# Side-chain substitutions in a minibinder against thiamine-triphosphatase

Target, thiamine-triphosphatase from a jawed vertebrate: MASDTMEVERKFVLGADTEVKLHKLGAEVDSSLSFEDRYFDTSDFKLTLQDTWLRNRAGCWELKCPVNGNCQEDATTHYRELTGEDQIVSHLSELLGLQDLRGCPLDELLCQASLEVFAAYVTERKGYSMPGGIHIDLDRANFGYQVGEIEVMVDNVEKIPEAVRKINSVAEKLGLDEKERIPGKMYTYLKRFCPLHYQALLAAHVLHSE

Starting minibinder, 77 residues: GLEDLRMSEAEAERLQAQLSPKQQRQLAALARVRVKMARSPDELKQALMDFRREVGDEQMFQQLVAFAQSELERLAQ

Co-folded model of the target and the binder:
């Protein structure tokens, strides 16, 4: 169990020269994947209104939960990632006020809480690694959107500032705009295909207008 | 007050017939967020009026009004 495992990431626009720049920086291809993501919520958006994202990727469950901290003009996002089904059930039962379901199978929680797929799409991903635990993903989604991500995983909150510095250093070397926020795949999916859901998340300041 | 925001039964039935139950729940969820995030009584009242205009279910509207009463007290502080 990876308690306190946190994802620090920054999205960026893919350019024609992105891979050339990555090679020049010493990044090496470490994966080429195709996978489907299915995201789950209630019909009244109980998870995503709390900036909590339940996903099944190719049969594997993940829950992203926000890491408390100052909302800055920073282009990075910070999420705690839970991949153990018991951890996910424990967190969701507390968040949804369904404590009677603690310890139940995740499939049972999904049914009892009426958690249903609200988004599903396929991503073609080319992954790169760099020294210092830096990972870069170049994504193309089958609904016609592409985006890059620079990611560092850390095991405690005190390491987040260093992870942010590493990410921003790579971003600078890629020639990216200093503080531009780039929409992710899910942001774009919601804006295109789930307008009421998108509007609720904007109103709650979970998502931000471009 | 908030009770003054009731709509006629005929208007409510017309609007309700245009929306699926899922769409109504989603609009109610949006309205609750707008009420919770309102920074003034005027913003809160606007969220209620927007919901009333779009959703004709009187029971859902009264539930939203009840929720809004507690938030109106927050804004009065």
């Amino acid at each position: 169990m990876a308690s306190d495992t946190m994802e620090v990431e920054r999205k960026f626009v893919l350019g024609a020269d992105t891979e050339v720049k990555l090679h020049k920086l010493g990044a090496e291809v470490d994966s080429s994947l195709s996978f489907e993501d299915r995201y789950f919520d209630t019909s009244d958006f109980k998870l995503t209104l709390q900036d909590t994202w339940l996903r099944n990727r190719a049969g594997c469950w993940e829950l992203k939960c926000p890491v408390n901290g100052n909302c800055q003009e920073d282009a990075t996002t910070h999420y705690r990632e839970l991949t153990g089904e018991d951890q996910i059930v424990s967190h969701l039962s507390e968040l949804l006020g369904l404590q009677d379901l603690r310890g139940c199978p995740l499939d049972e929680l999904l049914c009892q809480a009426s958690l249903e797929v609200f988004a599903a799409y396929v991503t073609e991903r080319k992954g790169y690694s760099m020294p210092g635990g830096i990972h870069i993903d170049l994504d193309r989604a089958n609904f016609g959107y592409q985006v890059g991500e620079i990611e560092v995983m850390v095991d405690n909150v005190e390491k987040i500032p260093e992870a942010v510095r590493k990410i921003n250093s790579v971003a600078e070397k890629l020639g990216l705009d200093e503080k531009e926020r780039i929409p992710g795949k899910m942001y774009t999916y919601l804006k295109r295909f789930c307008p009421l859901h998108y509007q609720a998340l904007l109103a709650a300041h979970v998502l931000h207008s471009e | 007050g908030l009770e003054d925001l009731r709509m006629s039964e005929a208007e409510a039935e017309r609007l309700q017939a245009q929306l699926s139950p899922k769409q109504q729940r989603q609009l109610a969820a949006l309205a609750r967020v707008r009420v919770k995030m309102a920074r003034s009584p005027d913003e809160l009242k606007q969220a209620l009026m927007d919901f009333r205009r779009e959703v004709g279910d009187e029971q859902m509207f009264q539930q939203l009004v009840a929720f809004a009463q507690s938030e109106l007290e927050r804004l009065a502080q």

The site combines target loop residues S43, D44, F45 and H205 with helical residues L49, P195, L196, Q199, A200, A203 and A204, a largely nonpolar surface with a few polar groups. The starting binder lays helix 2 across it, from R25 at target S43 to M37 at target H205.

All structures and outcomes are computed rather than measured, with the effect of each substitution inferred from the predicted interface. Each trial is compared with the baseline, the best design up to that point.

## Trial 1: V33M

Binder V33, in helix 2, rests against target L49, A203 and A204. With V33M, predicted binding worsens, and the baseline is unchanged. The variant has no reliable placement on the target. A plausible reason is that compact valine fits against the small alanines, whereas the longer methionine needs more room.

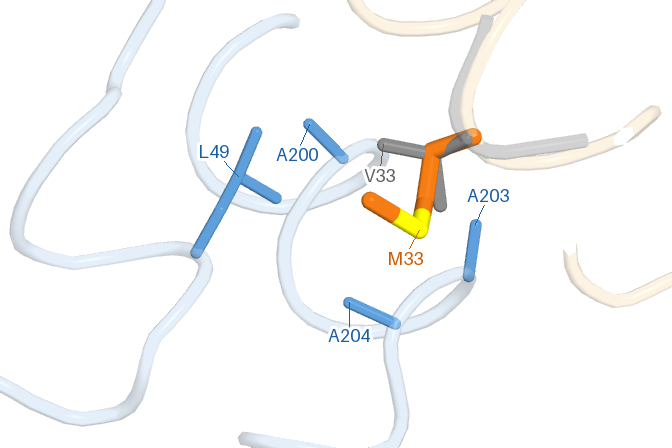
V33M near target L49, A203 and A204, with the old side chain in gray, the new one in orange and target residues in blue. The close-ups each come from a single predicted structure, whose polar contacts are dashed; a bond that most other predictions lack is treated as absent in the text.

## Trial 2: R25S/Q26I

In binder helix 2, R25 hydrogen-bonds to target S43, and Q26 lies against target F45 and L196. Incorporating R25S/Q26I is predicted to reduce affinity sharply, and the pair is dropped. No dependable complex emerges. Serine may be too short to reach S43, and branched isoleucine may fit poorly in place of flexible glutamine, but the two effects cannot be separated.

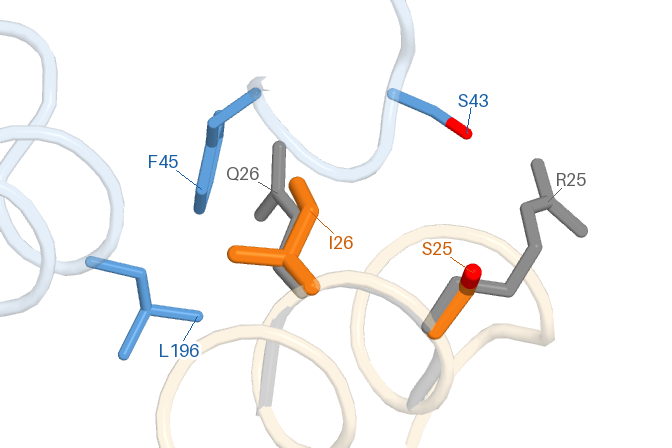
R25S/Q26I overlaid on the baseline pose, with target S43, F45 and L196.

## Trial 3: Q26W

Here binder Q26 alone, beside target F45 and L196, becomes tryptophan. Once Q26W is made, the modelled interaction is severely undermined, so glutamine stays. The binding geometry becomes uncertain. Although the target neighbours are hydrophobic, the space beside them probably cannot take a rigid indole ring.

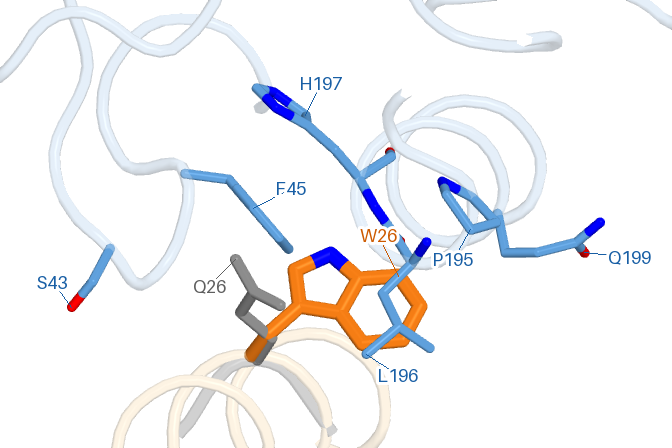
Q26W overlaid on the baseline pose, with target residues including F45, P195 and L196.

## Trial 4: Q23E

Binder Q23, in helix 2, only grazes target L196. Q23E is predicted to render the binder more potent, and it enters the baseline. Glutamate makes the same marginal contact, so packing does not explain the gain. A negative charge near the start of a helix can stabilize it, which is one possible contribution.

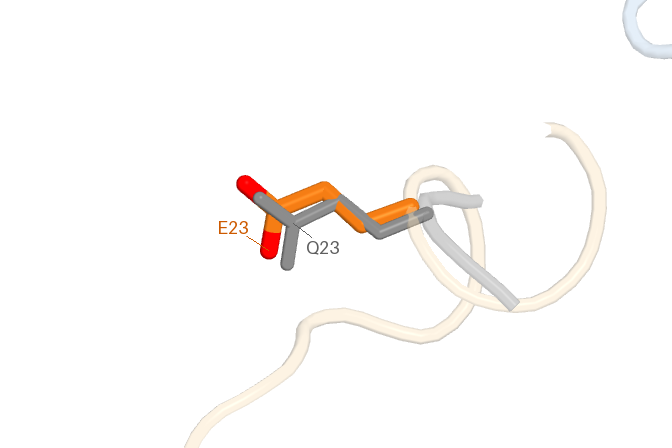
Q23E, with no target residue close enough to be drawn.

## Trial 5: S8T

Binder S8 sits in a loop and makes no persistent contact with the target. With S8T, predicted binding holds about level, and the substitution is not retained. Threonine likewise stays off the interface. A salt bridge appears elsewhere, between binder R32 and target D44, without an evident net benefit.

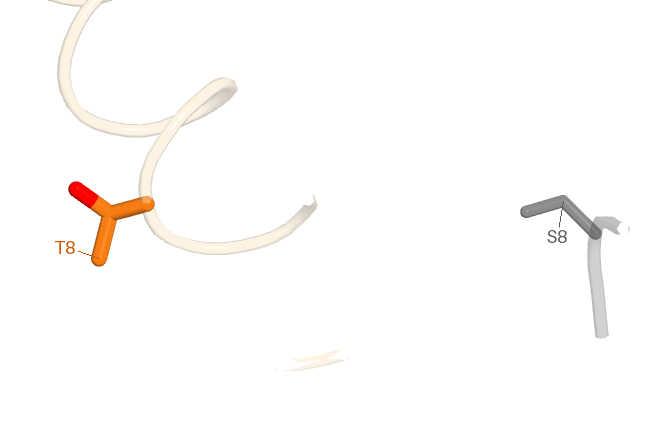
S8T, with the earlier binder overlaid on the new pose and no target residue near enough to show.

## Trial 6: L27F/A47S

Binder L27, in helix 2, contacts target L196, while binder A47, in helix 3, has no stable target partner. Incorporating L27F/A47S is expected to boost affinity, and both join Q23E in the baseline.

F27 still meets target L196, and S47 remains off the interface. Binder R34 now hydrogen-bonds to target Q199 and leans on target A203, and binder F51 also reaches Q199. The larger ring may fill the space beside L196 better and help bring helix 3 into contact, although this trial does not isolate either substitution.

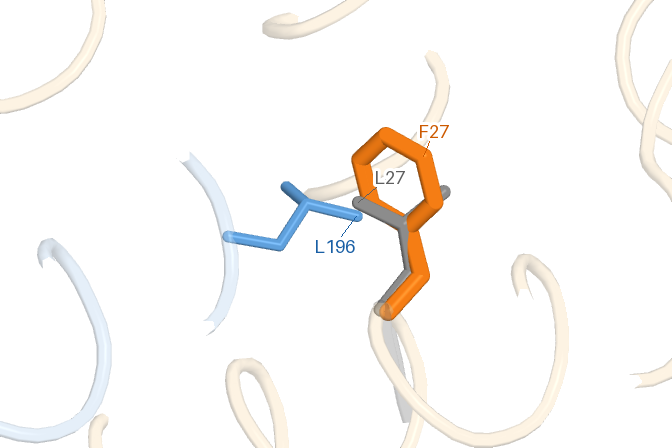
L27F beside target L196.

## Trial 7: F27L/F51S

Binder F27 lies against target L196, and binder F51, in helix 3, against target Q199. Once F27L/F51S is made, the computed interaction is weakened, so both phenylalanines stay.

Leucine keeps the L196 contact, but S51 no longer engages the target. Binder R34 loses its contacts and binder V55 parts from Q199, while binder M37 gains target A204. The rings may together support the packing around Q199, though either change could account for the loss.

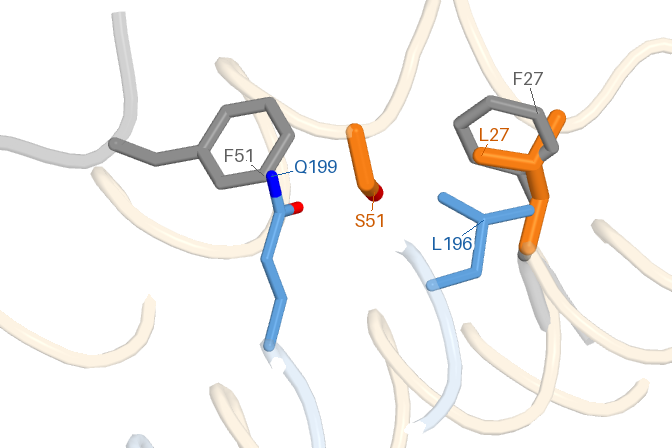
F27L/F51S with target L196 and Q199.

## Trial 8: E54D

Binder E54, in helix 3, brushes target Q199 and L202. E54D is predicted to leave the binder about equally potent and is not carried forward. The shorter aspartate keeps the charge and only a faint contact with Q199, suggesting that side-chain reach matters little at this edge.

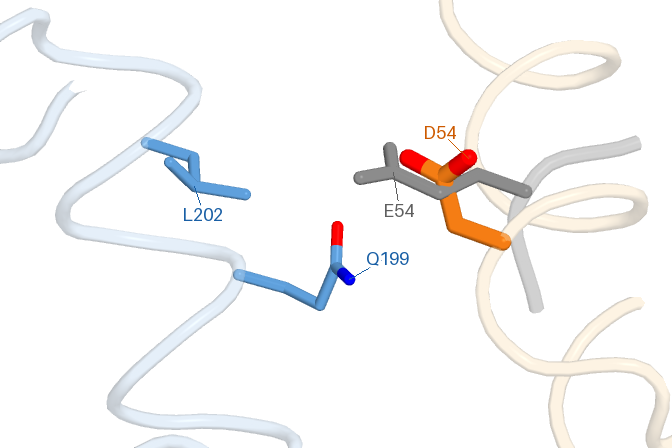
E54D with target Q199 and L202.

## Trial 9: R25Q/L30M

Binder R25 both touches and hydrogen-bonds to target S43, and binder L30, midway along helix 2, covers target Q199 and A200. With R25Q/L30M, predicted binding worsens greatly, and the baseline stands.

Q25 has no lasting target contact, whereas M30 keeps both of leucine's partners and adds target L196. Losing the S43 hydrogen bond is the more visible explanation, but methionine's different shape and greater flexibility may also carry a cost.

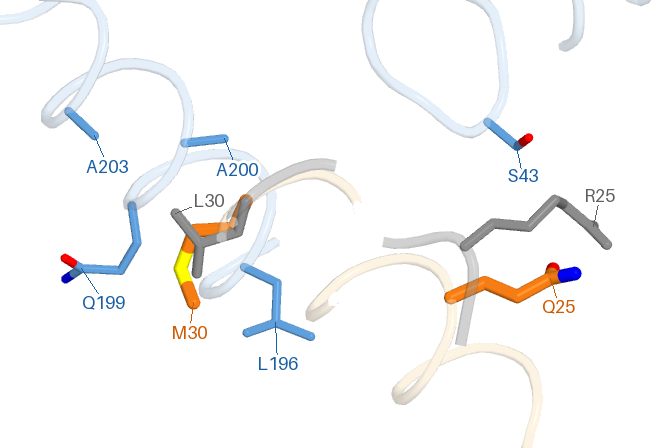
R25Q/L30M with target residues including S43, L196, Q199 and A200.

## Trial 10: S70E

Binder S70, in helix 4, lies outside the interface. Incorporating S70E is not expected to alter affinity appreciably, and serine is kept. Glutamate finds no target partner either. Binder V55 loses its contact with target Q199, which suggests that this contact contributes little.

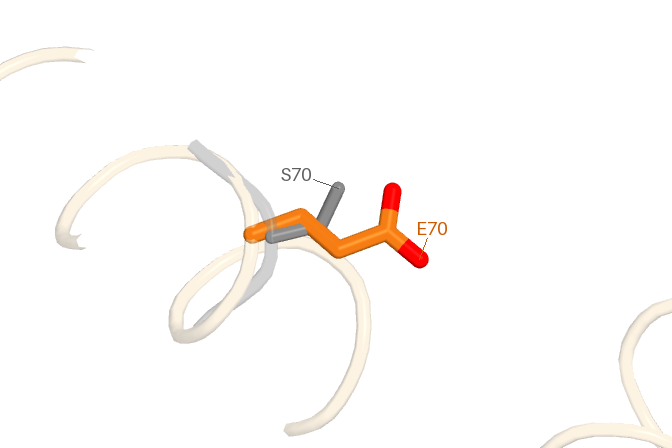
S70E, with no target residue within drawing distance.

## Trial 11: L30S/V55L

Binder L30 rests on target Q199 and A200, and binder V55, in helix 3, also meets Q199. Once L30S/V55L is made, the predicted interaction is undermined, and neither is adopted.

S30 instead contacts target L196, and L55 shifts to target P195. Binder Q26 loses L196, and a new salt bridge between binder K22 and target E116 does not make up the deficit. Small, polar serine probably leaves the centre of the interface underfilled, although V55L may contribute.

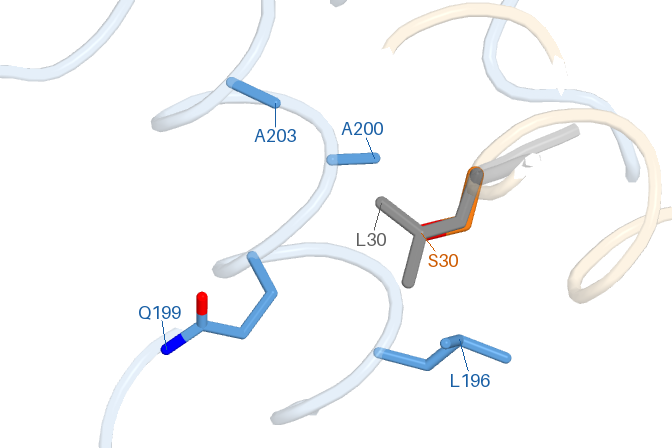
L30S with target L196, Q199, A200 and A203.

## Trial 12: F27E/V55L

Binder F27 and V55 contact target L196 and Q199, respectively. F27E/V55L is predicted to render the binder far less potent, so the baseline remains.

E27 still lies against L196, but L55 makes no consistent target contact. Binder R34 and F51 both lose Q199, and R34 also loses target A203. Placing a carboxylate against leucine probably strips water from the charge without offering it a partner. The share due to V55L is again unresolved.

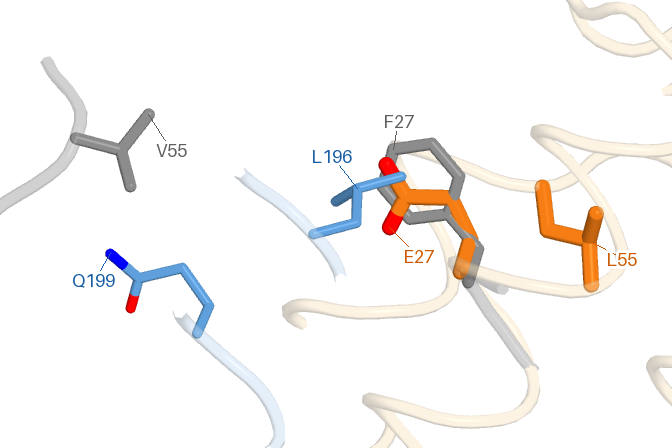
F27E/V55L with target L196 and Q199.

## Trial 13: Q26W/A29H

Binder Q26 touches target F45 and L196, and binder A29, one helical turn along, sits against target D44 and F45. With Q26W/A29H, predicted binding falls steeply, and the pair is discarded. The variant cannot be positioned with confidence. Histidine may crowd the target loop, but Q26W was already very damaging alone, so the tolerance of position 29 remains unknown.

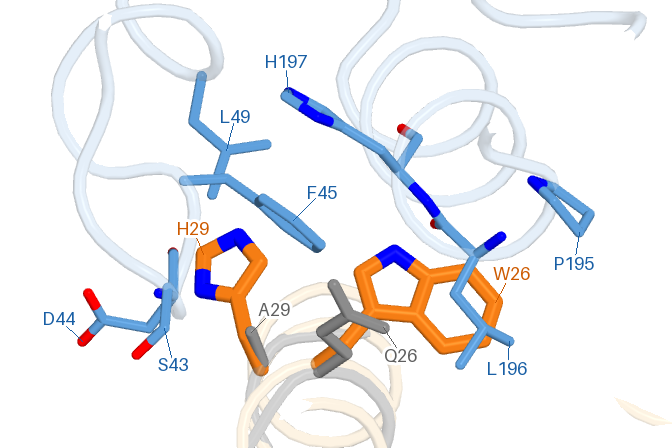
Q26W/A29H overlaid on the baseline pose, with target residues including D44, F45, L49 and L196.

## Trial 14: K22V/R34L

In binder helix 2, K22 has no regular target contact, while R34 hydrogen-bonds to target Q199 and rests on target A203. Incorporating K22V/R34L is predicted to raise affinity, and both enter the baseline.

V22 only skims target S43, L34 only skims A203, and binder V55 loses Q199. The contacts do not explain the gain, but they indicate that the R34 hydrogen bond is dispensable here. Removing two positive charges or adding nonpolar surface at the rim may help, and neither substitution can be credited alone.

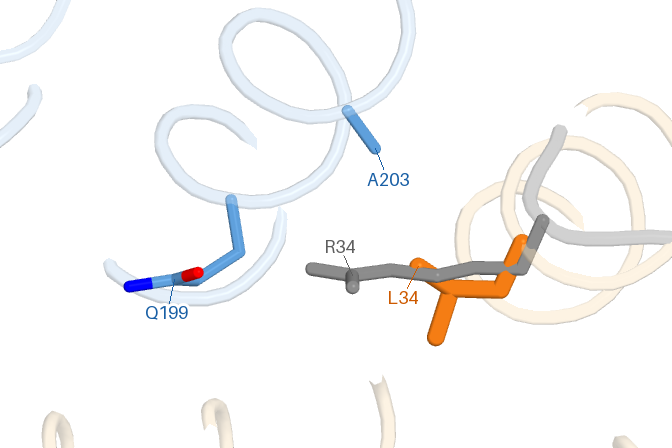
R34L with target Q199 and A203.

## Trial 15: Q26Y/F27Y

Binder Q26 and F27 both contact target L196, with Q26 also against target F45. Once Q26Y/F27Y is made, the modelled interaction is much weaker, and the baseline is kept. No trustworthy pose is obtained. Tyrosine at 26 may cause the crowding inferred for tryptophan, and the added hydroxyl at 27 may be awkward to bury.

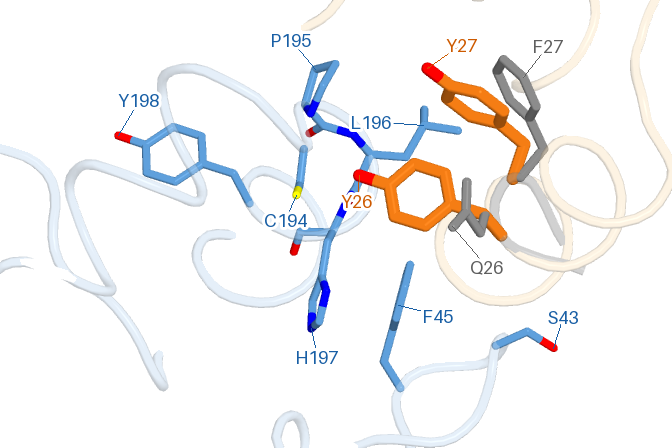
Q26Y/F27Y overlaid on the baseline pose, with target residues including F45, P195 and L196.

## Trial 16: R25S/L30E

Binder R25 holds its hydrogen bond to target S43, and binder L30 now spans target L196, Q199 and A200. R25S/L30E is expected to render the binder far less potent and is not adopted. Its placement is too uncertain to assign contacts. The pair probably removes a polar anchor while forcing a charge into the nonpolar centre, in line with the earlier losses involving these positions.

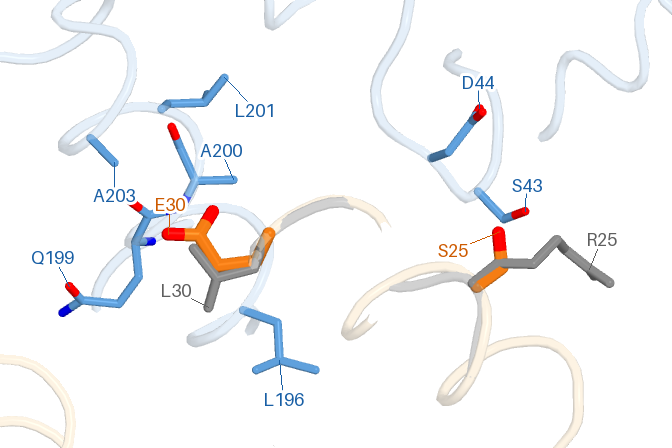
R25S/L30E overlaid on the baseline pose, with target residues including S43, L196, Q199 and A200.

## The final design and what the target favors

The best design is that of trial 14, carrying K22V/Q23E/L27F/R34L/A47S. It is predicted to bind far better than the start, and its interface is modelled with confidence.

Final sequence: GLEDLRMSEAEAERLQAQLSPVEQRQFAALARVLVKMARSPDELKQSLMDFRREVGDEQMFQQLVAFAQSELERLAQ

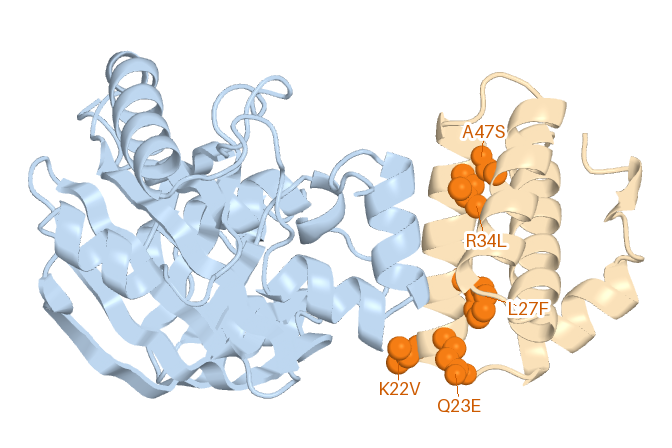
The final complex, with the target in pale blue, the binder in pale orange and side chains that differ from the start as orange spheres.

The predictions favor an interface carried by binder helix 2, with a closely fitted nonpolar face: phenylalanine at 27 on target L196, leucine at 30 across target L196, Q199 and A200, and compact valine at 33 against target L49, A203 and A204. Binder F51 from helix 3 and M60 from helix 4 add to the packing around target L196, and F51 also covers Q199.

At the target loop, the favored design has a long arginine at 25 to reach target S43, a slender glutamine at 26 against target F45 and L196, and alanine at 29 against target D44 and F45. Binder R32 forms a salt bridge with D44, though neither it nor M60 was varied. At the rim, the predictions favor glutamate at 23 and the nonpolar pair V22 and L34.

They argue most directly against tryptophan at binder position 26 and methionine at 33, each tested alone. Paired substitutions also suggest avoiding shorter side chains at 25, isoleucine or tyrosine at 26, negative charge at 27 or 30, and serine in place of the large nonpolar residues at 30 and 51.